# Fitting an antibody to a mixed-charge site on a BMC domain

How does an antibody grip a surface where acids, bases and small polar groups sit side by side? A charge that suits one residue may repel the next, and every buried polar group needs a partner to replace the water it loses. That is the problem posed by our target, a BMC domain-containing protein from Bacillota.

Target sequence: MLNCELIHNPSPGSLQILKRKIHDRELAAYLETHRVEAVGLIQGQLAKILVAADIAEKVANVMVTEIAGSCPQHITMIAVFGSTSAVKVAIEAVQKRG

Starting antibody Fv: VH: EVQLVESGGGLVQPGRSLKLSCLASGSTFGNYVMKWIRQAPGKGLEWVASIDSKGDNTYYADTVKGRFTISRDNARNTLYLQMTSLRSEDTALYYCAAEKISSRLVYNLFWGPGTVVTVSS VL: EIVLTQSPTTMAASPGEKVTLNCLASSSVSVITWYQQKSGASPKLWIYGTSKLASGVPNRFSGSGSGTSYSLAISSMEAEDVATYYCLHMSSSGSWTFGAGTKLELK

This is the structural model for those sequences.
Amino acid sequence: MLNCELIHNPSPGSLQILKRKIHDRELAAYLETHRVEAVGLIQGQLAKILVAADIAEKVANVMVTEIAGSCPQHITMIAVFGSTSAVKVAIEAVQKRG
Amino acid sequence: EVQLVESGGGLVQPGRSLKLSCLASGSTFGNYVMKWIRQAPGKGLEWVASIDSKGDNTYYADTVKGRFTISRDNARNTLYLQMTSLRSEDTALYYCAAEKISSRLVYNLFWGPGTVVTVSS
Amino acid sequence: EIVLTQSPTTMAASPGEKVTLNCLASSSVSVITWYQQKSGASPKLWIYGTSKLASGVPNRFSGSGSGTSYSLAISSMEAEDVATYYCLHMSSSGSWTFGAGTKLELK
Repeated sequence: MLNCELIHNPSPGSLQILKRKIHDRELAAYLETHRVEAVGLIQGQLAKILVAADIAEKVANVMVTEIAGSCPQHITMIAVFGSTSAVKVAIEAVQKRG
Repeated sequence: EVQLVESGGGLVQPGRSLKLSCLASGSTFGNYVMKWIRQAPGKGLEWVASIDSKGDNTYYADTVKGRFTISRDNARNTLYLQMTSLRSEDTALYYCAAEKISSRLVYNLFWGPGTVVTVSS
Repeated sequence: EIVLTQSPTTMAASPGEKVTLNCLASSSVSVITWYQQKSGASPKLWIYGTSKLASGVPNRFSGSGSGTSYSLAISSMEAEDVATYYCLHMSSSGSWTFGAGTKLELK
């Protein structure tokens, strides 16, 4: 089961928390230089998260990265960045398959 | 890739108003953050305003805040700049520019050829 | 608000000469972008992420810097490098600041 959340126009504080958990250096540099319109958060078991990441990138103009953190029982999280409409399309496609 | 064509420039007296347009083609307009960037004759580049892909958020340089309004009509693939209370220092070539959010070459800005605005008595 | 000061304002270099263009930020920034503009043309992205070359940019160009001090270097000047170069700071808050530019000429 995948937990999906959407943040529209994320606050500076919430972005700061996200940035600390992103290990992709190019994406981190992008977030320092660009305004983020929306963030999709998708959390679940690793196998389902890998499928969700693939679906999101194929159906929408979004950037996807893992959000680092504690992973009890193989639970992980990815973040999906893009326009509000692109992030919504990605989340809907992930939920439809899931 | 997106193609941009600006229009609406011209000669106008100080204190008057002018509305610029930028028509986008060749790609989905709603996937782009749009910007106006200007360049006075013989001078450097100056960012003027930006608008997010949905039009919900706008940003302005201090030099134009309160006088200029950026807007977009995604159904018509058109970006606008409404300029009021024009001053001689607003004289410039105005570029329309587009940035695709999801590209890994995330700094790639597509530029139009620009439209000339001259504010003179 | 970040102010970018580019130096020198104008520079002339002979073919083969090493060129360094400077960009000084009024406070510490994490990334500087460079644009090249030839006379009569729209600006082109030249260097992004401080040090990464945009598509089609010759390897004789490089970018470097951190904190407040950034530079664009050309290891060996060529005639096609004649242009004005602008540094740019893009804020995550949505605002952009360009430097005033350095005009590079052939001596």

The structures and binding effects described here all come from computation, and none has been measured. Residues are numbered sequentially along each chain, without an antibody numbering scheme. Each mutant is compared with the parent, meaning the best design so far.

## CDR-H3 and CDR-L3 around target Thr33

What happens when heavy-chain Tyr107→Ser removes a ring from CDR-H3?

Result: Predicted affinity is about the same, and the parent stays. The tyrosine hydrogen-bonds to target Thr33 and rests against His34, whereas serine hydrogen-bonds to His34. The new bond may make up for the lost contacts.

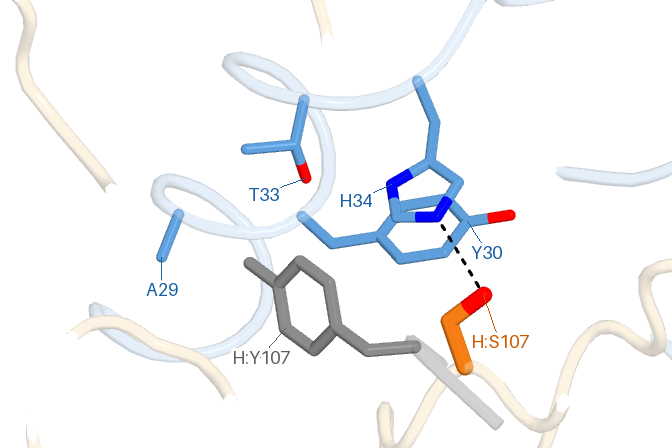
Heavy-chain Tyr107→Ser, with the old side chain in gray, the new one in orange, and target Ala29, Tyr30, Thr33 and His34 in blue. Throughout, dashed lines are the polar contacts of just the one model drawn; only those that persist from model to model count as bonds in the text.

How does CDR-L3 respond to light-chain Met90→Asp together with Gly94→Trp?

Result: Predicted affinity is much lower, so neither change is kept. In the parent, Met90 lies against target Thr33 and Gly94 grazes target Arg35. The mutant cannot be placed reliably on the target, leaving its contacts unknown. Either the new charge or the added bulk could be responsible.

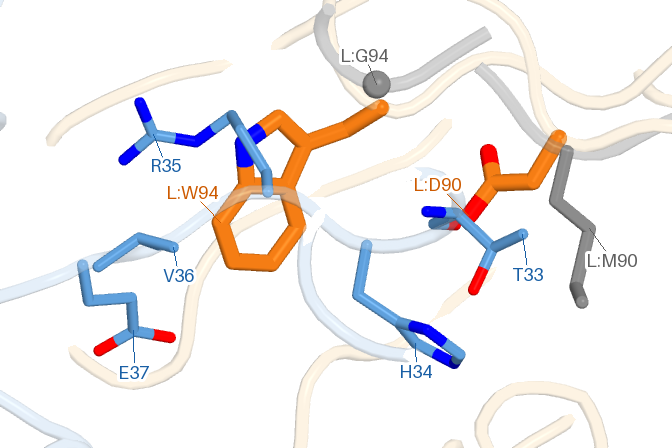
Light-chain Met90→Asp and Gly94→Trp, overlaid on the parent's pose beside target residues Thr33 through Glu37.

What about light-chain Ser92→Val, in the same loop?

Result: This mutant has far lower predicted affinity and is set aside. Ser92 lightly brushes target Lys19, Leu31, Glu32, His34 and Arg35. A branched, nonpolar side chain may fit poorly in these mostly polar surroundings, though there is no dependable model of the mutant complex to confirm it.

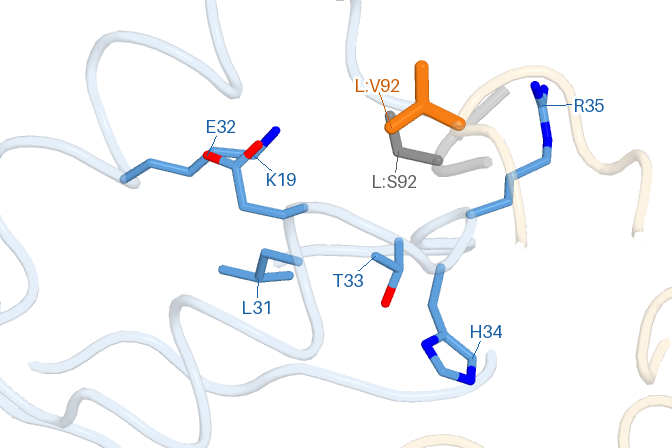
Light-chain Ser92→Val near target Lys19 and Leu31 through Arg35.

## CDR-H2 facing target Arg35, Glu37 and Ser85

What does heavy-chain Tyr59→Asp do?

Result: Predicted affinity is higher, and this mutant becomes the parent. Tyrosine leans on target Arg35 and hydrogen-bonds to it, while aspartate forms a salt bridge with it. Light-chain Ser93 also gains a backbone hydrogen bond to that arginine. The positive guanidinium group seems better served by a carboxylate than by a neutral phenol.

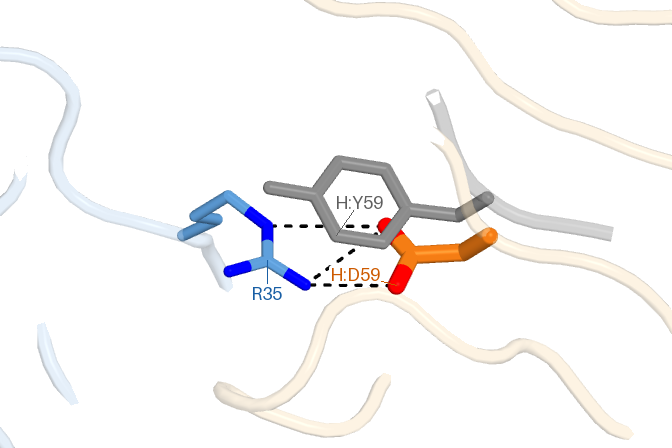
Heavy-chain Tyr59→Asp beside target Arg35.

Does the extra methyl group of heavy-chain Ser53→Thr matter?

Result: Predicted affinity barely moves, so serine remains. Both residues hydrogen-bond to target Glu37 through backbone and side chain. Threonine adds close contact with target Glu37 and Ser83, apparently to little effect.

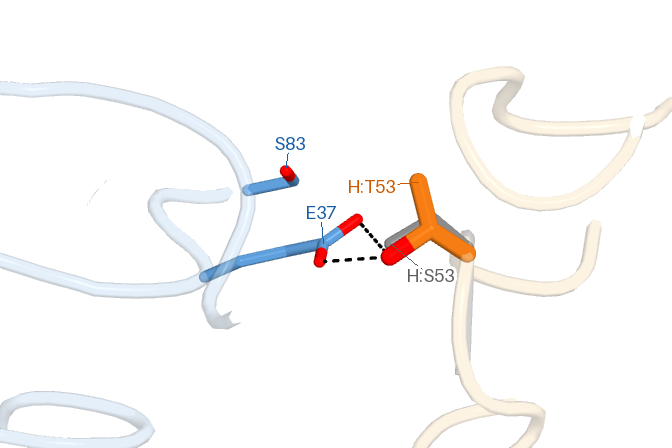
Heavy-chain Ser53→Thr with target Glu37 and Ser83.

How does the neighboring change, heavy-chain Asp52→Gln, fare?

Result: The mutant roughly matches the parent in predicted affinity and is not adopted. Asp52 sits against target Glu37, acid beside acid. Glutamine removes that pairing and touches both Glu37 and Arg35 on the target. Relieving a repulsion looks helpful, and the contacts do not explain why no gain follows.

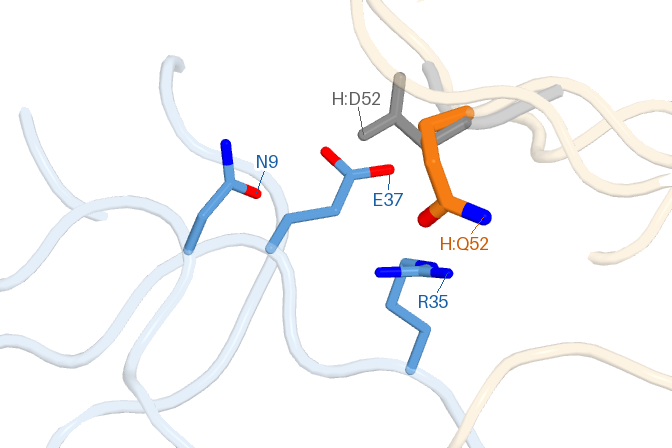
Heavy-chain Asp52→Gln among target Asn9, Arg35 and Glu37.

What follows from reversing a charge with heavy-chain Lys54→Glu?

Result: The reversal gives higher predicted affinity and is carried forward. Lysine rests on target Thr84, close to the similarly charged target Lys88. Glutamate instead hydrogen-bonds to the backbone and side chain of target Ser85. Removing the repulsion between lysines is a plausible cause, and this mutant alone cannot show whether the new bonds add anything.

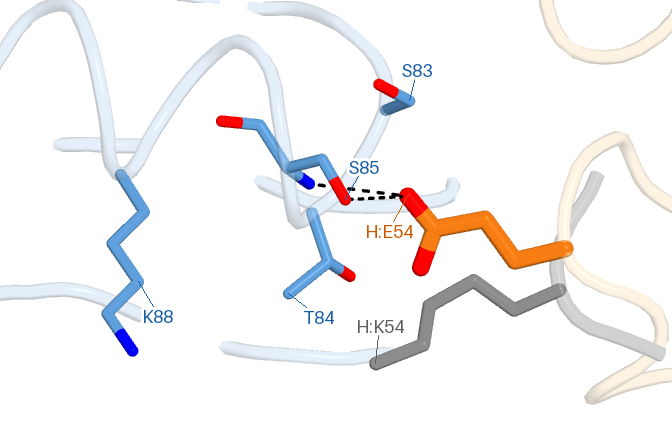
Heavy-chain Lys54→Glu with target Ser83, Thr84, Ser85 and Lys88.

## The polar contacts of CDR-H2, CDR-H3 and CDR-L3

What if heavy-chain Glu54→Trp is combined with heavy-chain Glu99→Thr in CDR-H3?

Result: Predicted affinity is lower, and both glutamates stay. Tryptophan trades the bonds to target Ser85 for contact with His8, Thr84 and Lys88. Thr99 loses the hydrogen bond to target His34 and finds no lasting partner. Elsewhere, heavy-chain Tyr107 parts from target Tyr30, and light-chain Ser92 loses its backbone bond to target Glu32. The cost cannot be assigned to either change alone.

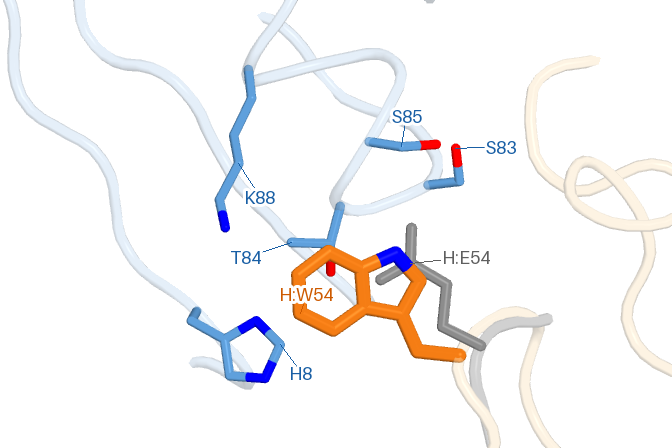
Heavy-chain Glu54→Trp near target His8, Ser83, Thr84, Ser85 and Lys88.

How does light-chain Ser92→Leu play out in CDR-L3?

Result: Much lower predicted affinity rules this change out. In the current parent, Ser92 nestles against target Glu32, and their backbones share a hydrogen bond. Leucine touches target Glu32 and Thr33 but lacks that bond. Together with the valine mutant, this suggests that the loop needs a small, polar residue here to approach the target backbone.

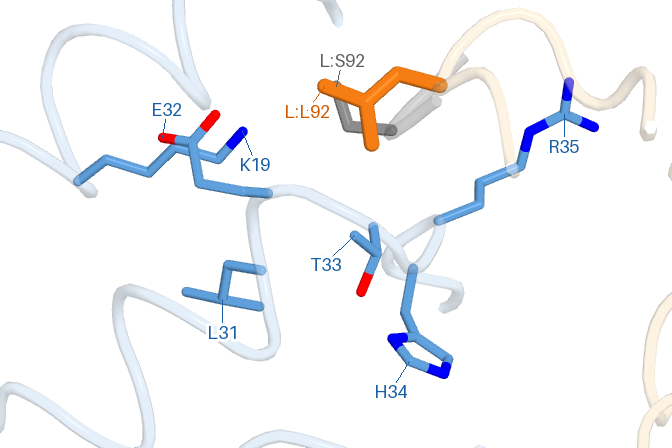
Light-chain Ser92→Leu alongside target Lys19 and Leu31 through Arg35.

Back in CDR-H2, what is the effect of heavy-chain Ser53→Asp?

Result: Predicted affinity is far lower, and the parent stands. Serine's hydrogen bonds to target Glu37 give way to a close approach between negative charges. Aspartate bonds to target Ser83 and Ser85 instead, while heavy-chain Glu54 loses a bond to Ser85 and heavy-chain Ile101 shifts its contact from target Ser83 to Tyr30. Since threonine is tolerated, the likely requirement is a hydroxyl that can donate to Glu37.

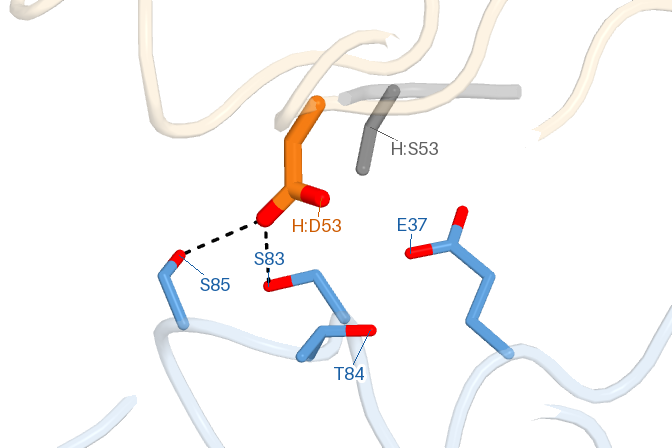
Heavy-chain Ser53→Asp with target Glu37, Ser83, Thr84 and Ser85.

Does constraining the CDR-H3 backbone with heavy-chain Ser103→Pro make a difference?

Result: There is no clear shift in predicted affinity, and serine is retained. It only skims target Tyr30 and Met63, and proline is just as loosely associated with target Asn61, Val62 and Met63. This side chain appears peripheral.

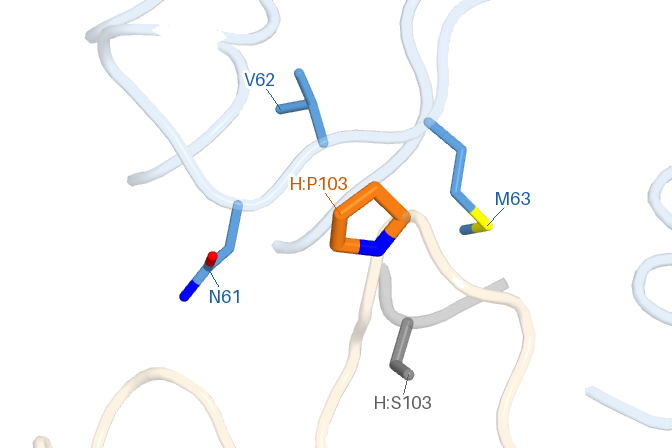
Heavy-chain Ser103→Pro near target Asn61, Val62 and Met63, with the parent overlaid on the mutant's pose.

What happens when heavy-chain Glu54→Asp shortens an acid in CDR-H2?

Result: Predicted affinity holds about level, and Glu54 stays. Aspartate gives up the hydrogen bonds to target Ser85 and lies near the negative charge of target Glu37. Those bonds therefore seem dispensable.

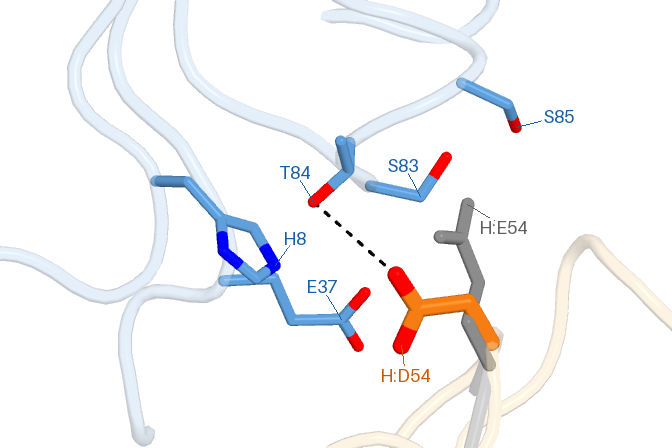
Heavy-chain Glu54→Asp amid target His8, Glu37, Ser83, Thr84 and Ser85.

And heavy-chain Glu54→Leu paired with heavy-chain Ser103→Met?

Result: The pair leaves predicted affinity essentially unchanged and is not kept. Leucine lies against target Thr84 without bonding to Ser85, Met103 makes no consistent contact, and heavy-chain Tyr107 loses touch with target Tyr30. Unless the changes offset each other, the earlier gain at position 54 probably owes more to losing lysine than to gaining glutamate.

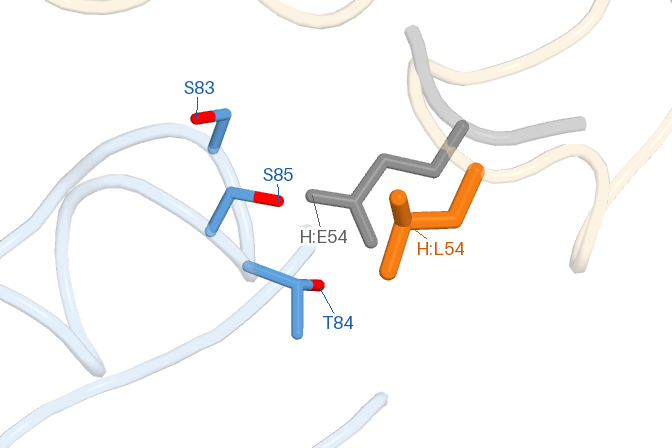
Heavy-chain Glu54→Leu beside target Ser83, Thr84 and Ser85.

## In and around the heavy-chain loops

What comes of heavy-chain Val33→Ser in CDR-H1 plus heavy-chain Val106→Pro in CDR-H3?

Result: Predicted affinity is higher, and both changes pass into the new parent. Val33 only grazes target Glu37, and Ser33, Val106 and Pro106 have no persistent target contact. Heavy-chain Glu54, however, now meets target Ser83 and hydrogen-bonds to it. An indirect effect on loop shape is possible, but the contacts neither settle the cause nor show which change matters.

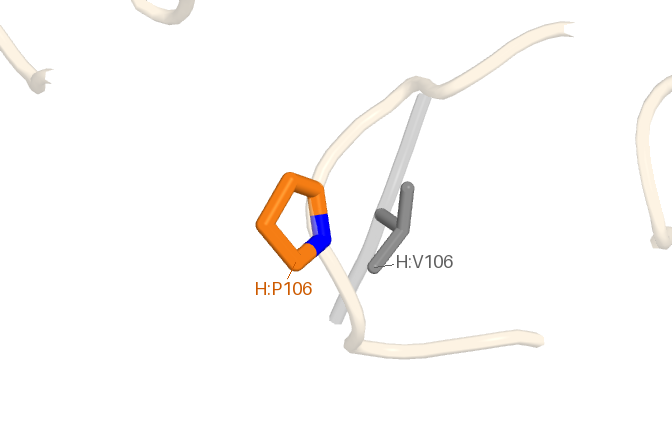
Heavy-chain Val106→Pro, with no target residue near enough to draw.

How does heavy-chain Ser53→Thr behave in this parent's CDR-H2?

Result: Predicted affinity is much the same, so serine keeps its place. Threonine preserves the hydrogen bonds to target Glu37 and fits more closely against it. Heavy-chain Glu54 loses its contacts with target Ser83, and heavy-chain Ser102 its bond to the backbone of target Asn61, suggesting that these are not decisive.

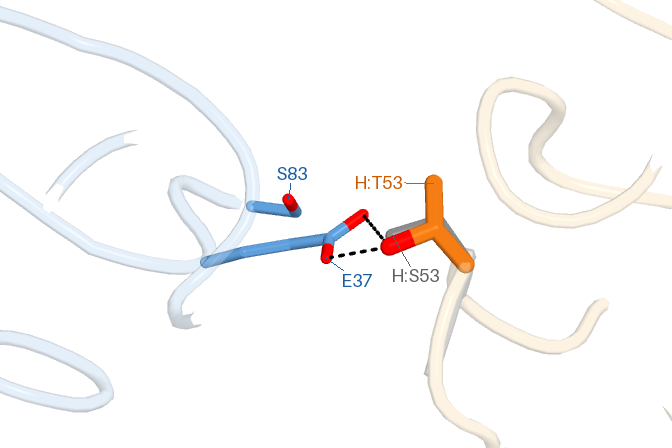
Heavy-chain Ser53→Thr next to target Glu37 and Ser83.

## The whole interface

The best design carries heavy-chain Val33→Ser, Lys54→Glu, Tyr59→Asp and Val106→Pro, with the light chain unaltered. Its predicted affinity is much higher than the starting antibody's, and its interface is modelled with confidence.

Final sequence: VH: EVQLVESGGGLVQPGRSLKLSCLASGSTFGNYSMKWIRQAPGKGLEWVASIDSEGDNTDYADTVKGRFTISRDNARNTLYLQMTSLRSEDTALYYCAAEKISSRLPYNLFWGPGTVVTVSS VL: EIVLTQSPTTMAASPGEKVTLNCLASSSVSVITWYQQKSGASPKLWIYGTSKLASGVPNRFSGSGSGTSYSLAISSMEAEDVATYYCLHMSSSGSWTFGAGTKLELK

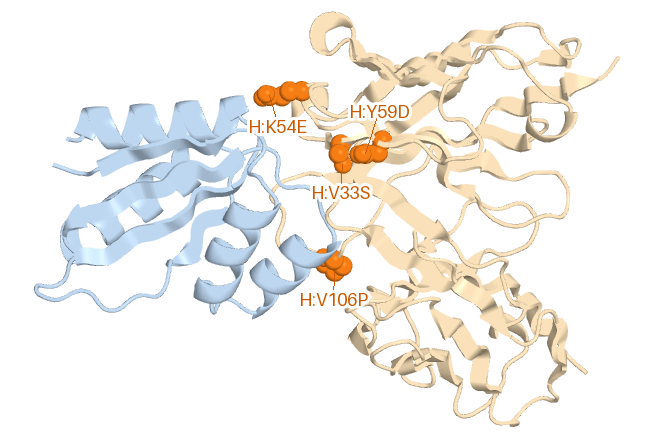
The final complex, with the target in pale blue, the binder in pale orange and the side chains that differ from the start as orange spheres.

What does this target want from a binder? In heavy-chain CDR-H2, the predictions favor an acid at position 59 to pair with target Arg35, and serine or threonine at 53 to bond with target Glu37. Position 54 appears to accept an acid or leucine. Heavy-chain Ser33 and Pro106 are favored as a pair, while positions 52, 103 and 107 tolerate the replacements tried.

The modelled interface also draws on heavy-chain Glu99 bonding to target His34, heavy-chain Arg104 pairing with target Asp24, heavy-chain Ile101 and Ser102 bonding to target Asn61, and light-chain Val31 and Met90 resting on target Thr33. None of these is tested on its own.

The predictions disfavor an acid at heavy-chain 53, lysine at heavy-chain 54, and the paired changes that replace heavy-chain Glu99 or light-chain Met90. At light-chain 92, they strongly favor the small, polar serine over a branched hydrophobic side chain.